# A nanobody against GrlR from Desulfomicrobium

The surface that this nanobody covers on GrlR, a negative regulator of type III secretion from Desulfomicrobium, consists of several β-strands and the loops beside them. Every structure and every effect on binding described here is computed with a structure prediction model, and none is measured.

Target sequence: MMQDGIYWLRFVAYDRTEEGVAVFRHGLVNGGGPGYVWQGRLAAVDGAVRGNLLVRKWNPQAPPDLGMFKTANLDIDGSLDASARSFEMVGHAHGHHVVRLRISGHWLGELADDGNI

Starting nanobody: QLQLVESGGGLVQPGGSLRLSCEASGFTFSIRLTGWYRQAPGKQRELVAFITSGGIIDYADSVKGRFTISRDNAKNTVYLQMNSLRPEDTAIYYCATSTENSVFPFLGMDYWGKGTPVTVSS

Residues are numbered sequentially along each chain, without an antibody numbering scheme. Each mutant is made from the incumbent, the best design so far, and compared with it. The first incumbent is the starting nanobody, which the model cannot place on GrlR with confidence.

## The middle of CDR3

V103Y replaces a small branched side chain in CDR3 with a large aromatic one. The valine has no known partners, since the starting pose is uncertain. By the model, the mutant is less likely to bind. Its placement is also uncertain, so contacts cannot explain the difference.

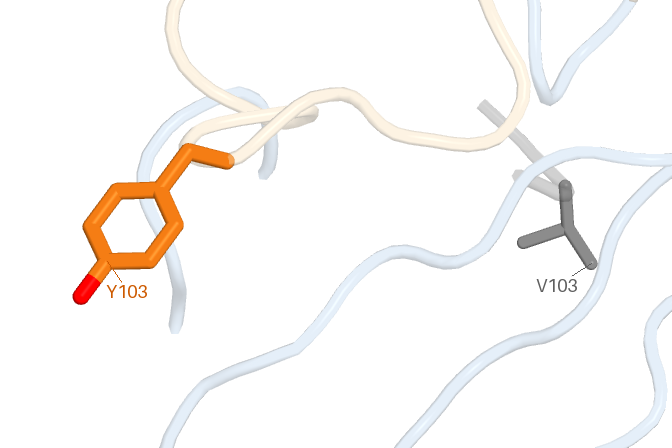
V103Y with the old binder laid onto the new pose, the old side chain gray and the new one orange; target residues, blue in close-ups, are too distant to be drawn here. Throughout, dashed lines are the polar contacts of just the one model drawn; the description keeps to bonds found in a majority of the models.

V103Q exchanges the same valine for a longer, polar amide. The result is a predicted loss, again without a reliable pose to interpret, and the starting nanobody remains the incumbent.

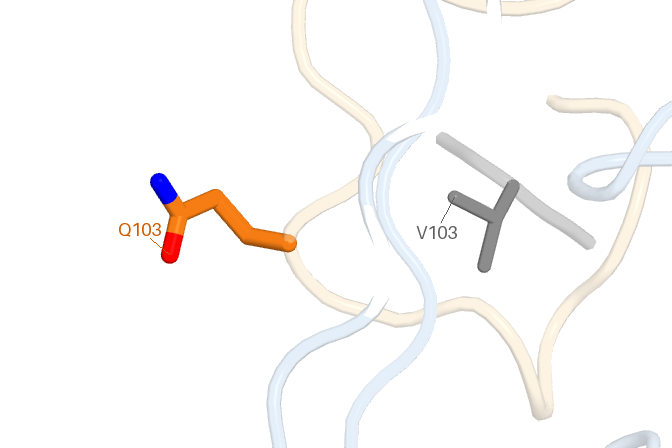
V103Q with the old binder laid onto the new pose and no target residue near enough to draw.

## CDR2 and CDR3 across the strands and loops

G54R/G108N gives side chains to two glycines, in CDR2 and CDR3 respectively, neither of which has assignable contacts. This mutant is more likely to bind, by the model, and becomes the incumbent. It has a defined pose, in which R54 forms a salt bridge with target D15, while N108 rests against target T71 and hydrogen bonds to its backbone. These polar contacts may fix the two loops in place, and replacing glycine may also stiffen them. This comparison cannot divide the credit between the mutations.

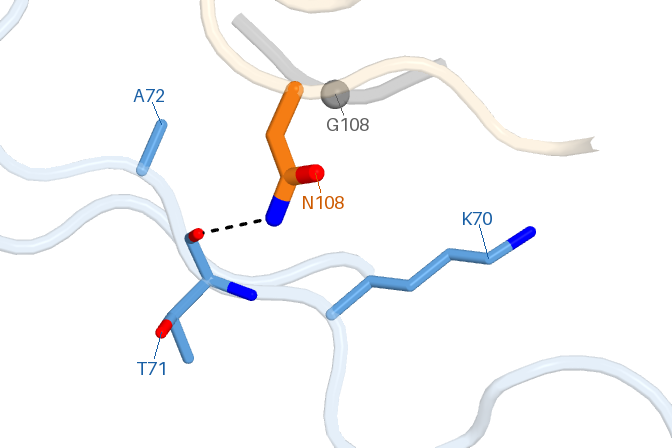
G108N beside target K70, T71 and A72, with the old binder laid onto the new pose.

F50L/F104S removes two aromatic rings. F50 in CDR2 lies against target Y14 and V99, and F104 in CDR3 sits among target F11, E18, Y36, W38, V55 and L101. The predicted loss is large, and the model no longer settles on a pose. Serine probably cannot fill the mostly hydrophobic site that F104 occupies on the strands, although the leucine may share the blame.

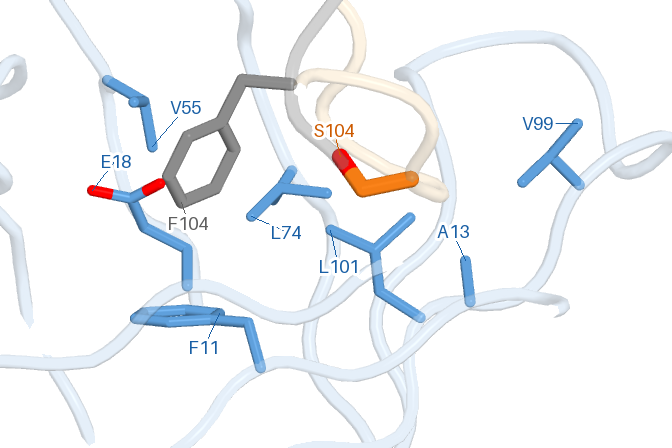
F104S laid onto the incumbent's pose, with target F11, A13, E18, V55, L74, V99 and L101.

D58M/V103L changes a CDR2 aspartate that hydrogen bonds to target Y14, along with the CDR3 valine, which now contacts target F11, V12, A13, R16, T17 and L101. The model rates the pair far less likely to bind and cannot place the mutant reliably. Methionine gives up the carboxylate that accepts the hydrogen bond, and leucine may crowd the valine's site. Either could be responsible.

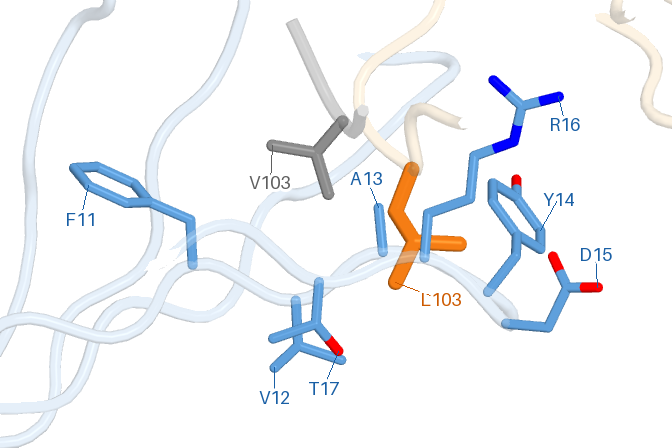
V103L laid onto the incumbent's pose, along target residues F11 through T17.

I56V trims one methyl group from a CDR2 residue that leans on target Y14 and D15. A large predicted loss follows, and the pose becomes uncertain. Close packing against this target loop may matter, though the contacts hardly account for so strong a response to so small a change.

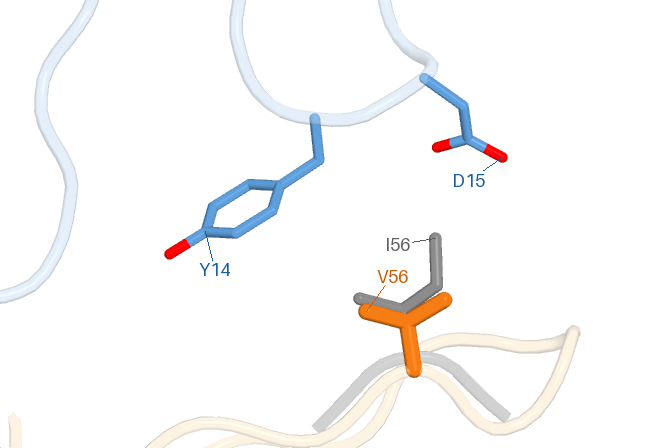
I56V laid onto the incumbent's pose, next to target Y14 and D15.

F50Y/L107Q adds a hydroxyl to the CDR2 ring that meets target Y14 and V99, and puts an amide in place of a CDR3 leucine nestled among target A72, L74, A93 and L101. Binding is much less likely by the model, with no dependable pose. Both mutations bring polar groups into largely nonpolar contacts, where they may shed water without finding a hydrogen bond partner.

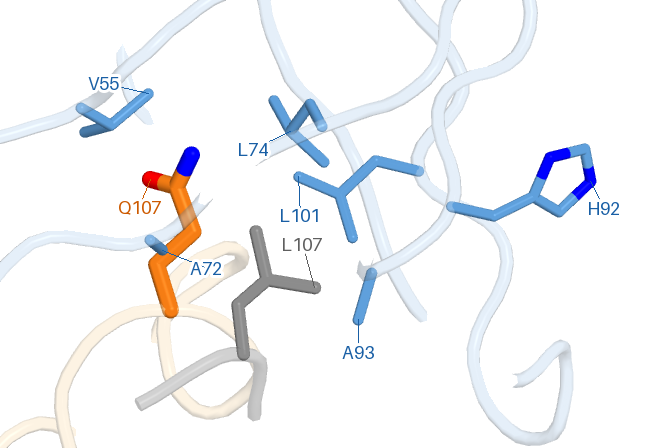
L107Q laid onto the incumbent's pose, with target V55, A72, L74, H92, A93 and L101.

N101D/F104L alters two CDR3 residues: N101 hydrogen bonds to target R16, and F104 fills the site lined by target F11, Y36 and W38. The outcome is a steep predicted loss with uncertain placement. An aspartate near arginine looks reasonable, so one reading is that leucine, although hydrophobic, lacks the size and flat face of phenylalanine. Neither mutation is tested alone, however.

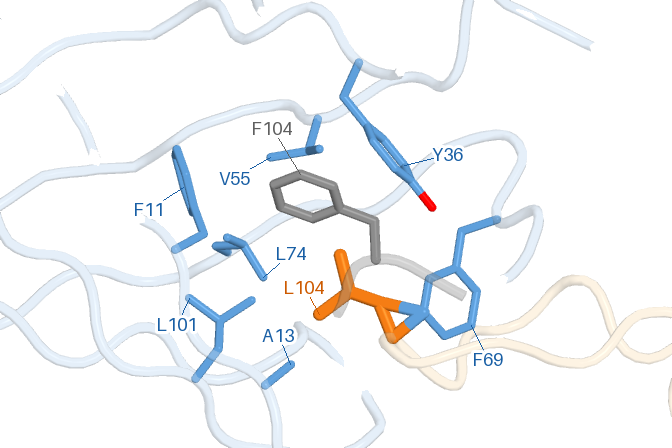
F104L with target F11, A13, Y36, V55, F69, L74 and L101.

I56T/S102H makes the CDR2 contact with target Y14 and D15 smaller and more polar, and enlarges a CDR3 serine. That serine hydrogen bonds to target E18, touches Y36 and bonds through its backbone to R16. The model finds this mutant far less likely to bind and loses confidence in the pose. Histidine may be too bulky here, but I56V suggests that shortening the isoleucine could be enough by itself.

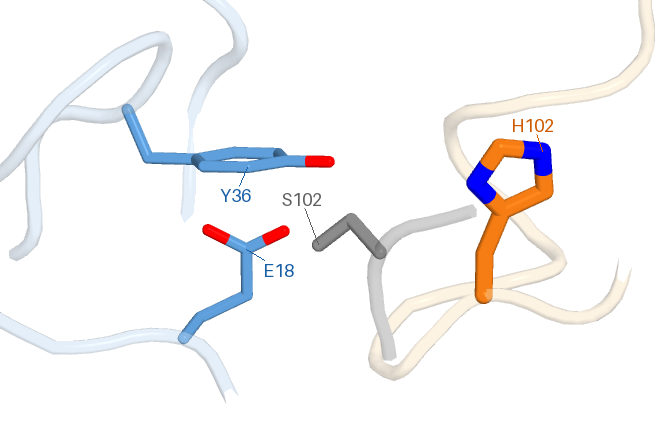
S102H beside target E18 and Y36.

## CDR1 and the flanks of CDR3

E100N shortens and neutralizes a CDR3 glutamate that forms a salt bridge with target K57 and a backbone hydrogen bond to target R16. It produces a large predicted loss, and no clear pose remains. Asparagine could in principle keep the backbone bond, which points to the charge or reach of glutamate as the missing feature.

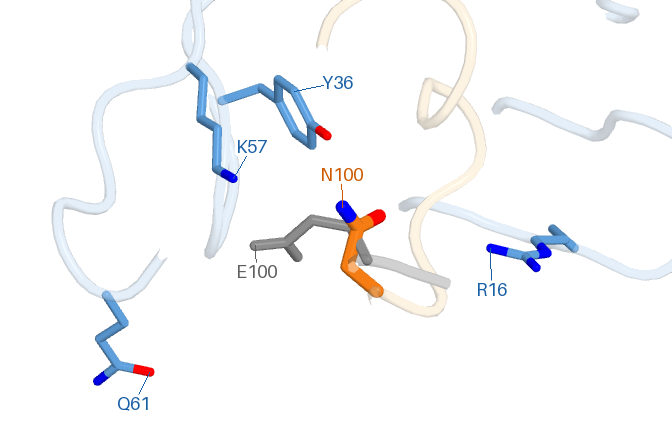
E100N with target R16, Y36, K57 and Q61.

N108G restores the starting glycine in CDR3, removing the side chain that hydrogen bonds to the backbone of target T71. By the model, binding becomes far less likely and the placement doubtful. Because the binder still carries R54, this isolates the asparagine: the incumbent appears to depend on it, and the arginine alone does not secure the pose.

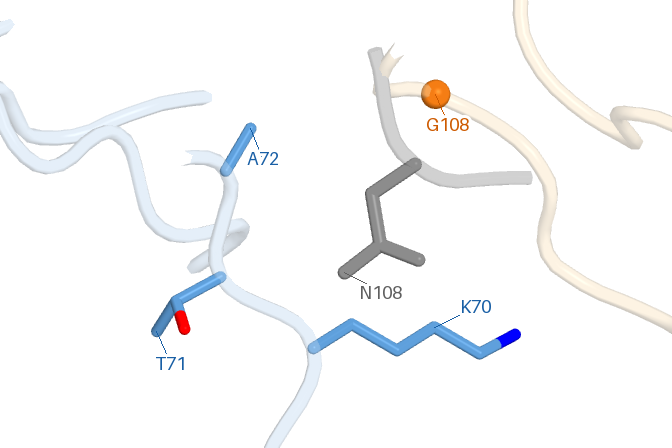
N108G laid onto the incumbent's pose, near target K70, T71 and A72.

L33E/E100Y introduces an acid at a CDR1 leucine that only grazes target R16, and swaps the CDR3 glutamate paired with target K57 for an aromatic ring. Together they bring a heavy predicted loss and an unresolved pose. As with E100N, losing the salt bridge is a plausible cause, although the new CDR1 charge may also contribute.

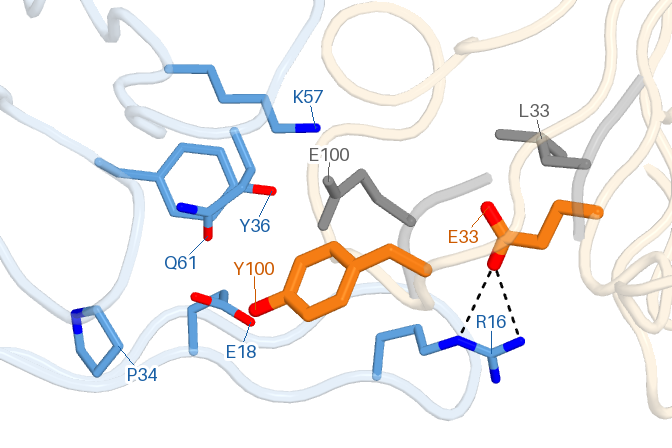
L33E/E100Y with target R16, E18, P34, Y36, K57 and Q61.

R32K exchanges one positive side chain for another in CDR1, at a residue whose backbone hydrogen bonds to target R16. This is a predicted gain, and the mutation joins G54R/G108N in the incumbent. K32 makes the same backbone bond, so the contacts do not explain the improvement.

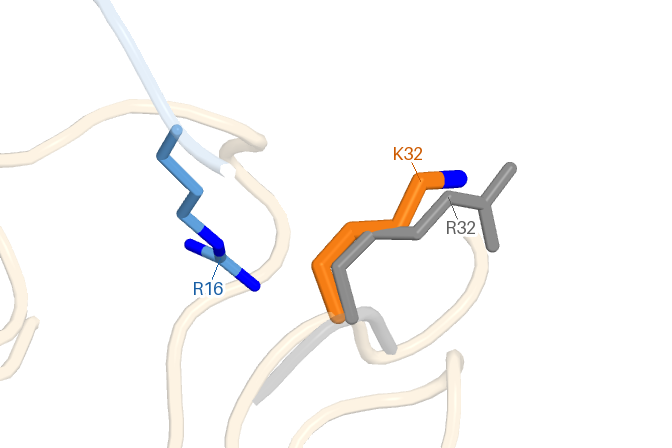
R32K beside target R16.

N108G is now made in the K32 background, where the asparagine still lies against target T71 and bonds to its backbone. The mutant is again far less likely to bind by the model, which offers no trustworthy pose. The CDR1 change does not seem to relieve the dependence on this CDR3 contact.

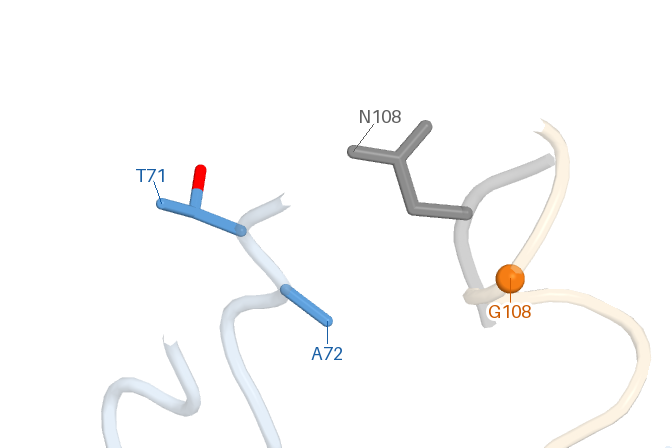
N108G laid onto the incumbent's pose, with target T71 and A72.

## CDR3 from its middle to its base

P105A removes the proline ring between the two phenylalanines of CDR3, at a position that only brushes target Y36. The model rates the mutant far more likely to bind, and it becomes the incumbent.

A105 itself makes just a glancing contact with target R16, but the interface shifts elsewhere. In the binder's framework, Y37 now packs against target H96 and hydrogen bonds to it, and E46 meets target G95. Meanwhile binder F50 parts from target V99, binder V103 from target A13, and binder L107 from target L74. Proline restricts backbone geometry, so alanine probably lets CDR3 adjust and brings the framework closer to the target loop carrying H96.

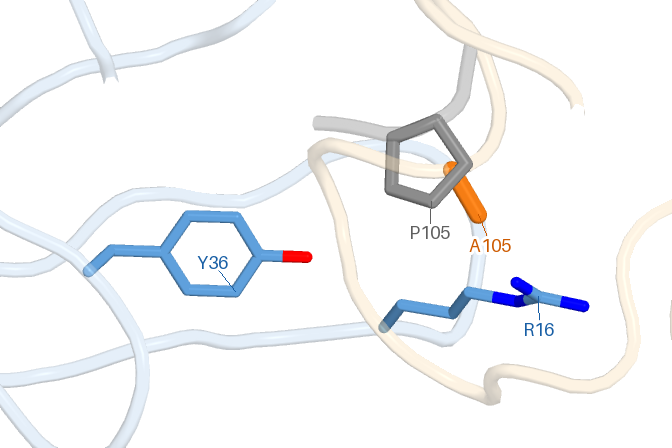
P105A with target R16 and Y36.

F106N puts a small amide in place of a CDR3 ring that contacts target A13, Y14, R16 and V99. The predicted loss is severe, and the nanobody can no longer be placed with confidence. The phenylalanine spans two separate stretches of the target chain, and asparagine is probably too short and polar to do the same.

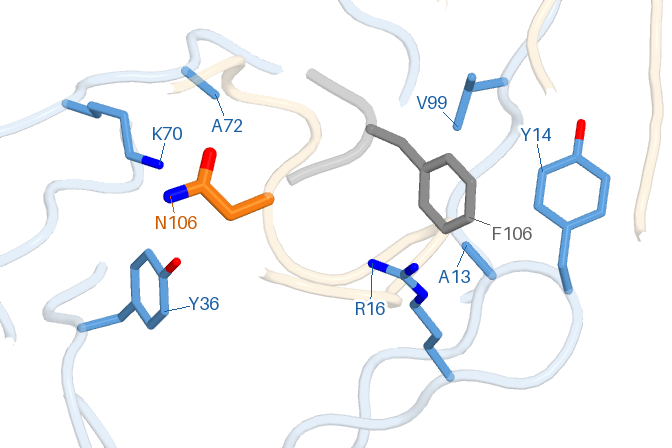
F106N laid onto the incumbent's pose, with target residues including A13, Y14, R16 and V99.

L107K places a charge at the neighboring leucine, now surrounded by target A72, A93, H96, V99 and L101. Modelled binding becomes much less likely, without a settled pose. Burying an amine among these mostly nonpolar residues is expected to be costly. That reading also fits the earlier mutant containing L107Q, and here the position is tested alone.

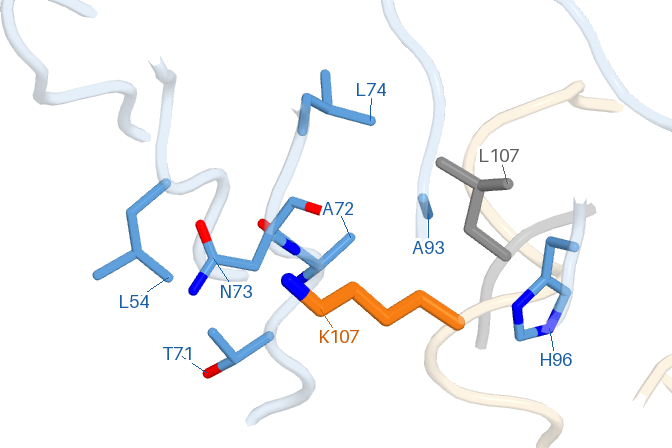
L107K laid onto the incumbent's pose, with target residues including A72, L74, A93 and H96.

N108G is made in the A105 background, where the asparagine touches target K70 and hydrogen bonds to the backbone of target T71. This time the prediction is essentially unchanged, and the incumbent keeps N108. The pose holds, with G108 making a backbone hydrogen bond to target K70. The interface as rearranged by P105A may have enough support elsewhere to spare the asparagine, a reminder that the value of a contact can depend on the rest of the binder.

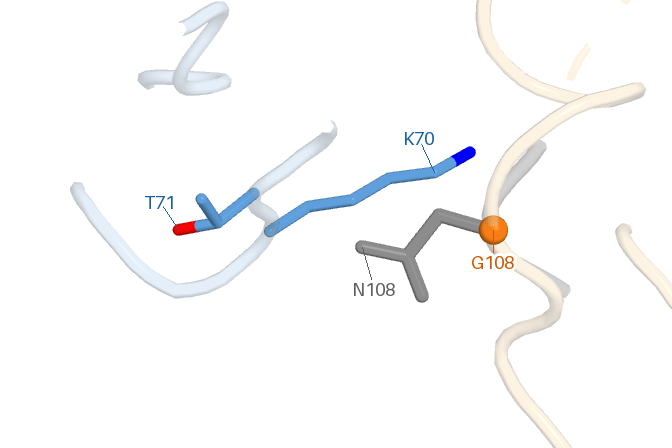
N108G beside target K70 and T71.

Y111R replaces a tyrosine at the base of CDR3 that lies against target D65 and hydrogen bonds to it. By the model, the mutant is about as likely to bind as the incumbent, so the mutation is not carried forward. R111 keeps the packing and forms a salt bridge with the same aspartate, apparently trading one polar interaction for another of similar worth.

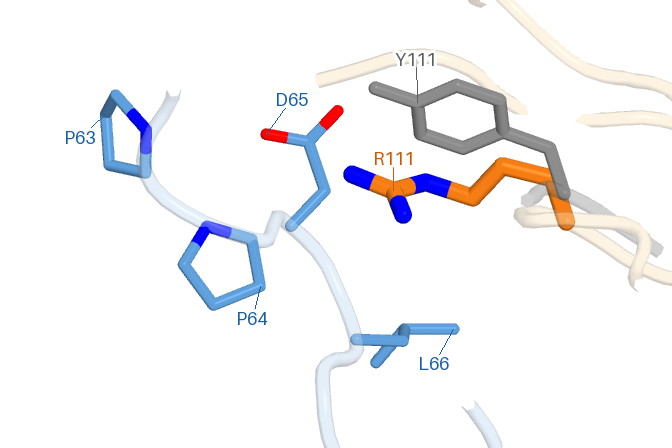
Y111R with target P63, P64, D65 and L66.

## The whole interface

The best design of the series carries R32K/G54R/P105A/G108N. By the model it is far more likely to bind than the starting nanobody, and its interface is predicted with confidence.

Final nanobody: QLQLVESGGGLVQPGGSLRLSCEASGFTFSIKLTGWYRQAPGKQRELVAFITSRGIIDYADSVKGRFTISRDNAKNTVYLQMNSLRPEDTAIYYCATSTENSVFAFLNMDYWGKGTPVTVSS

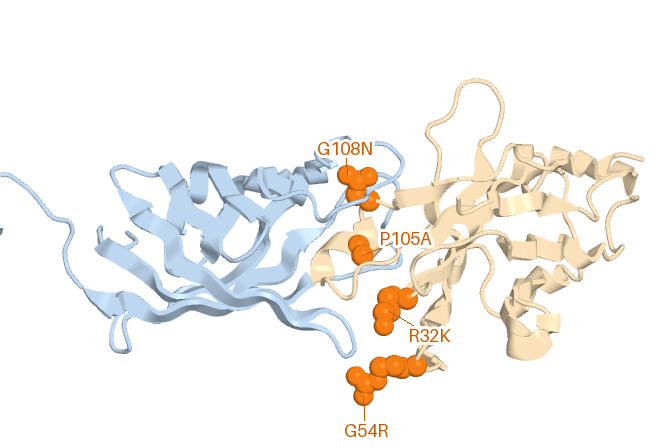
The final complex, with GrlR pale blue, the nanobody pale orange and the side chains that differ from the start shown as orange spheres.

The predictions favor a binder that lays a hydrophobic CDR3 across GrlR's strands and adjoining loops. Single mutations support an aromatic ring at binder position 106 and an aliphatic side chain at 107. The case for F104 rests on its contacts and on double mutants, and no larger residue tried improves on V103. Alanine is strongly preferred to proline at 105, probably because it lets the framework settle against target G95 and H96.

Around this core, the model favors binder E100 opposite target K57, a full-sized isoleucine at 56 against target Y14, and lysine over arginine at 32. Binder F50 and D58 also meet target Y14, R54 pairs with target D15, and N101 and S102 hydrogen bond to target R16, though none of these is tested alone. Binder N108 matters greatly with P105 but can give way to glycine with A105, and either tyrosine or arginine at 111 suits target D65.

The changes to avoid, according to the predictions, are polar or charged side chains in the hydrophobic part of CDR3, loss of the acid at binder position 100, and smaller side chains against target Y14.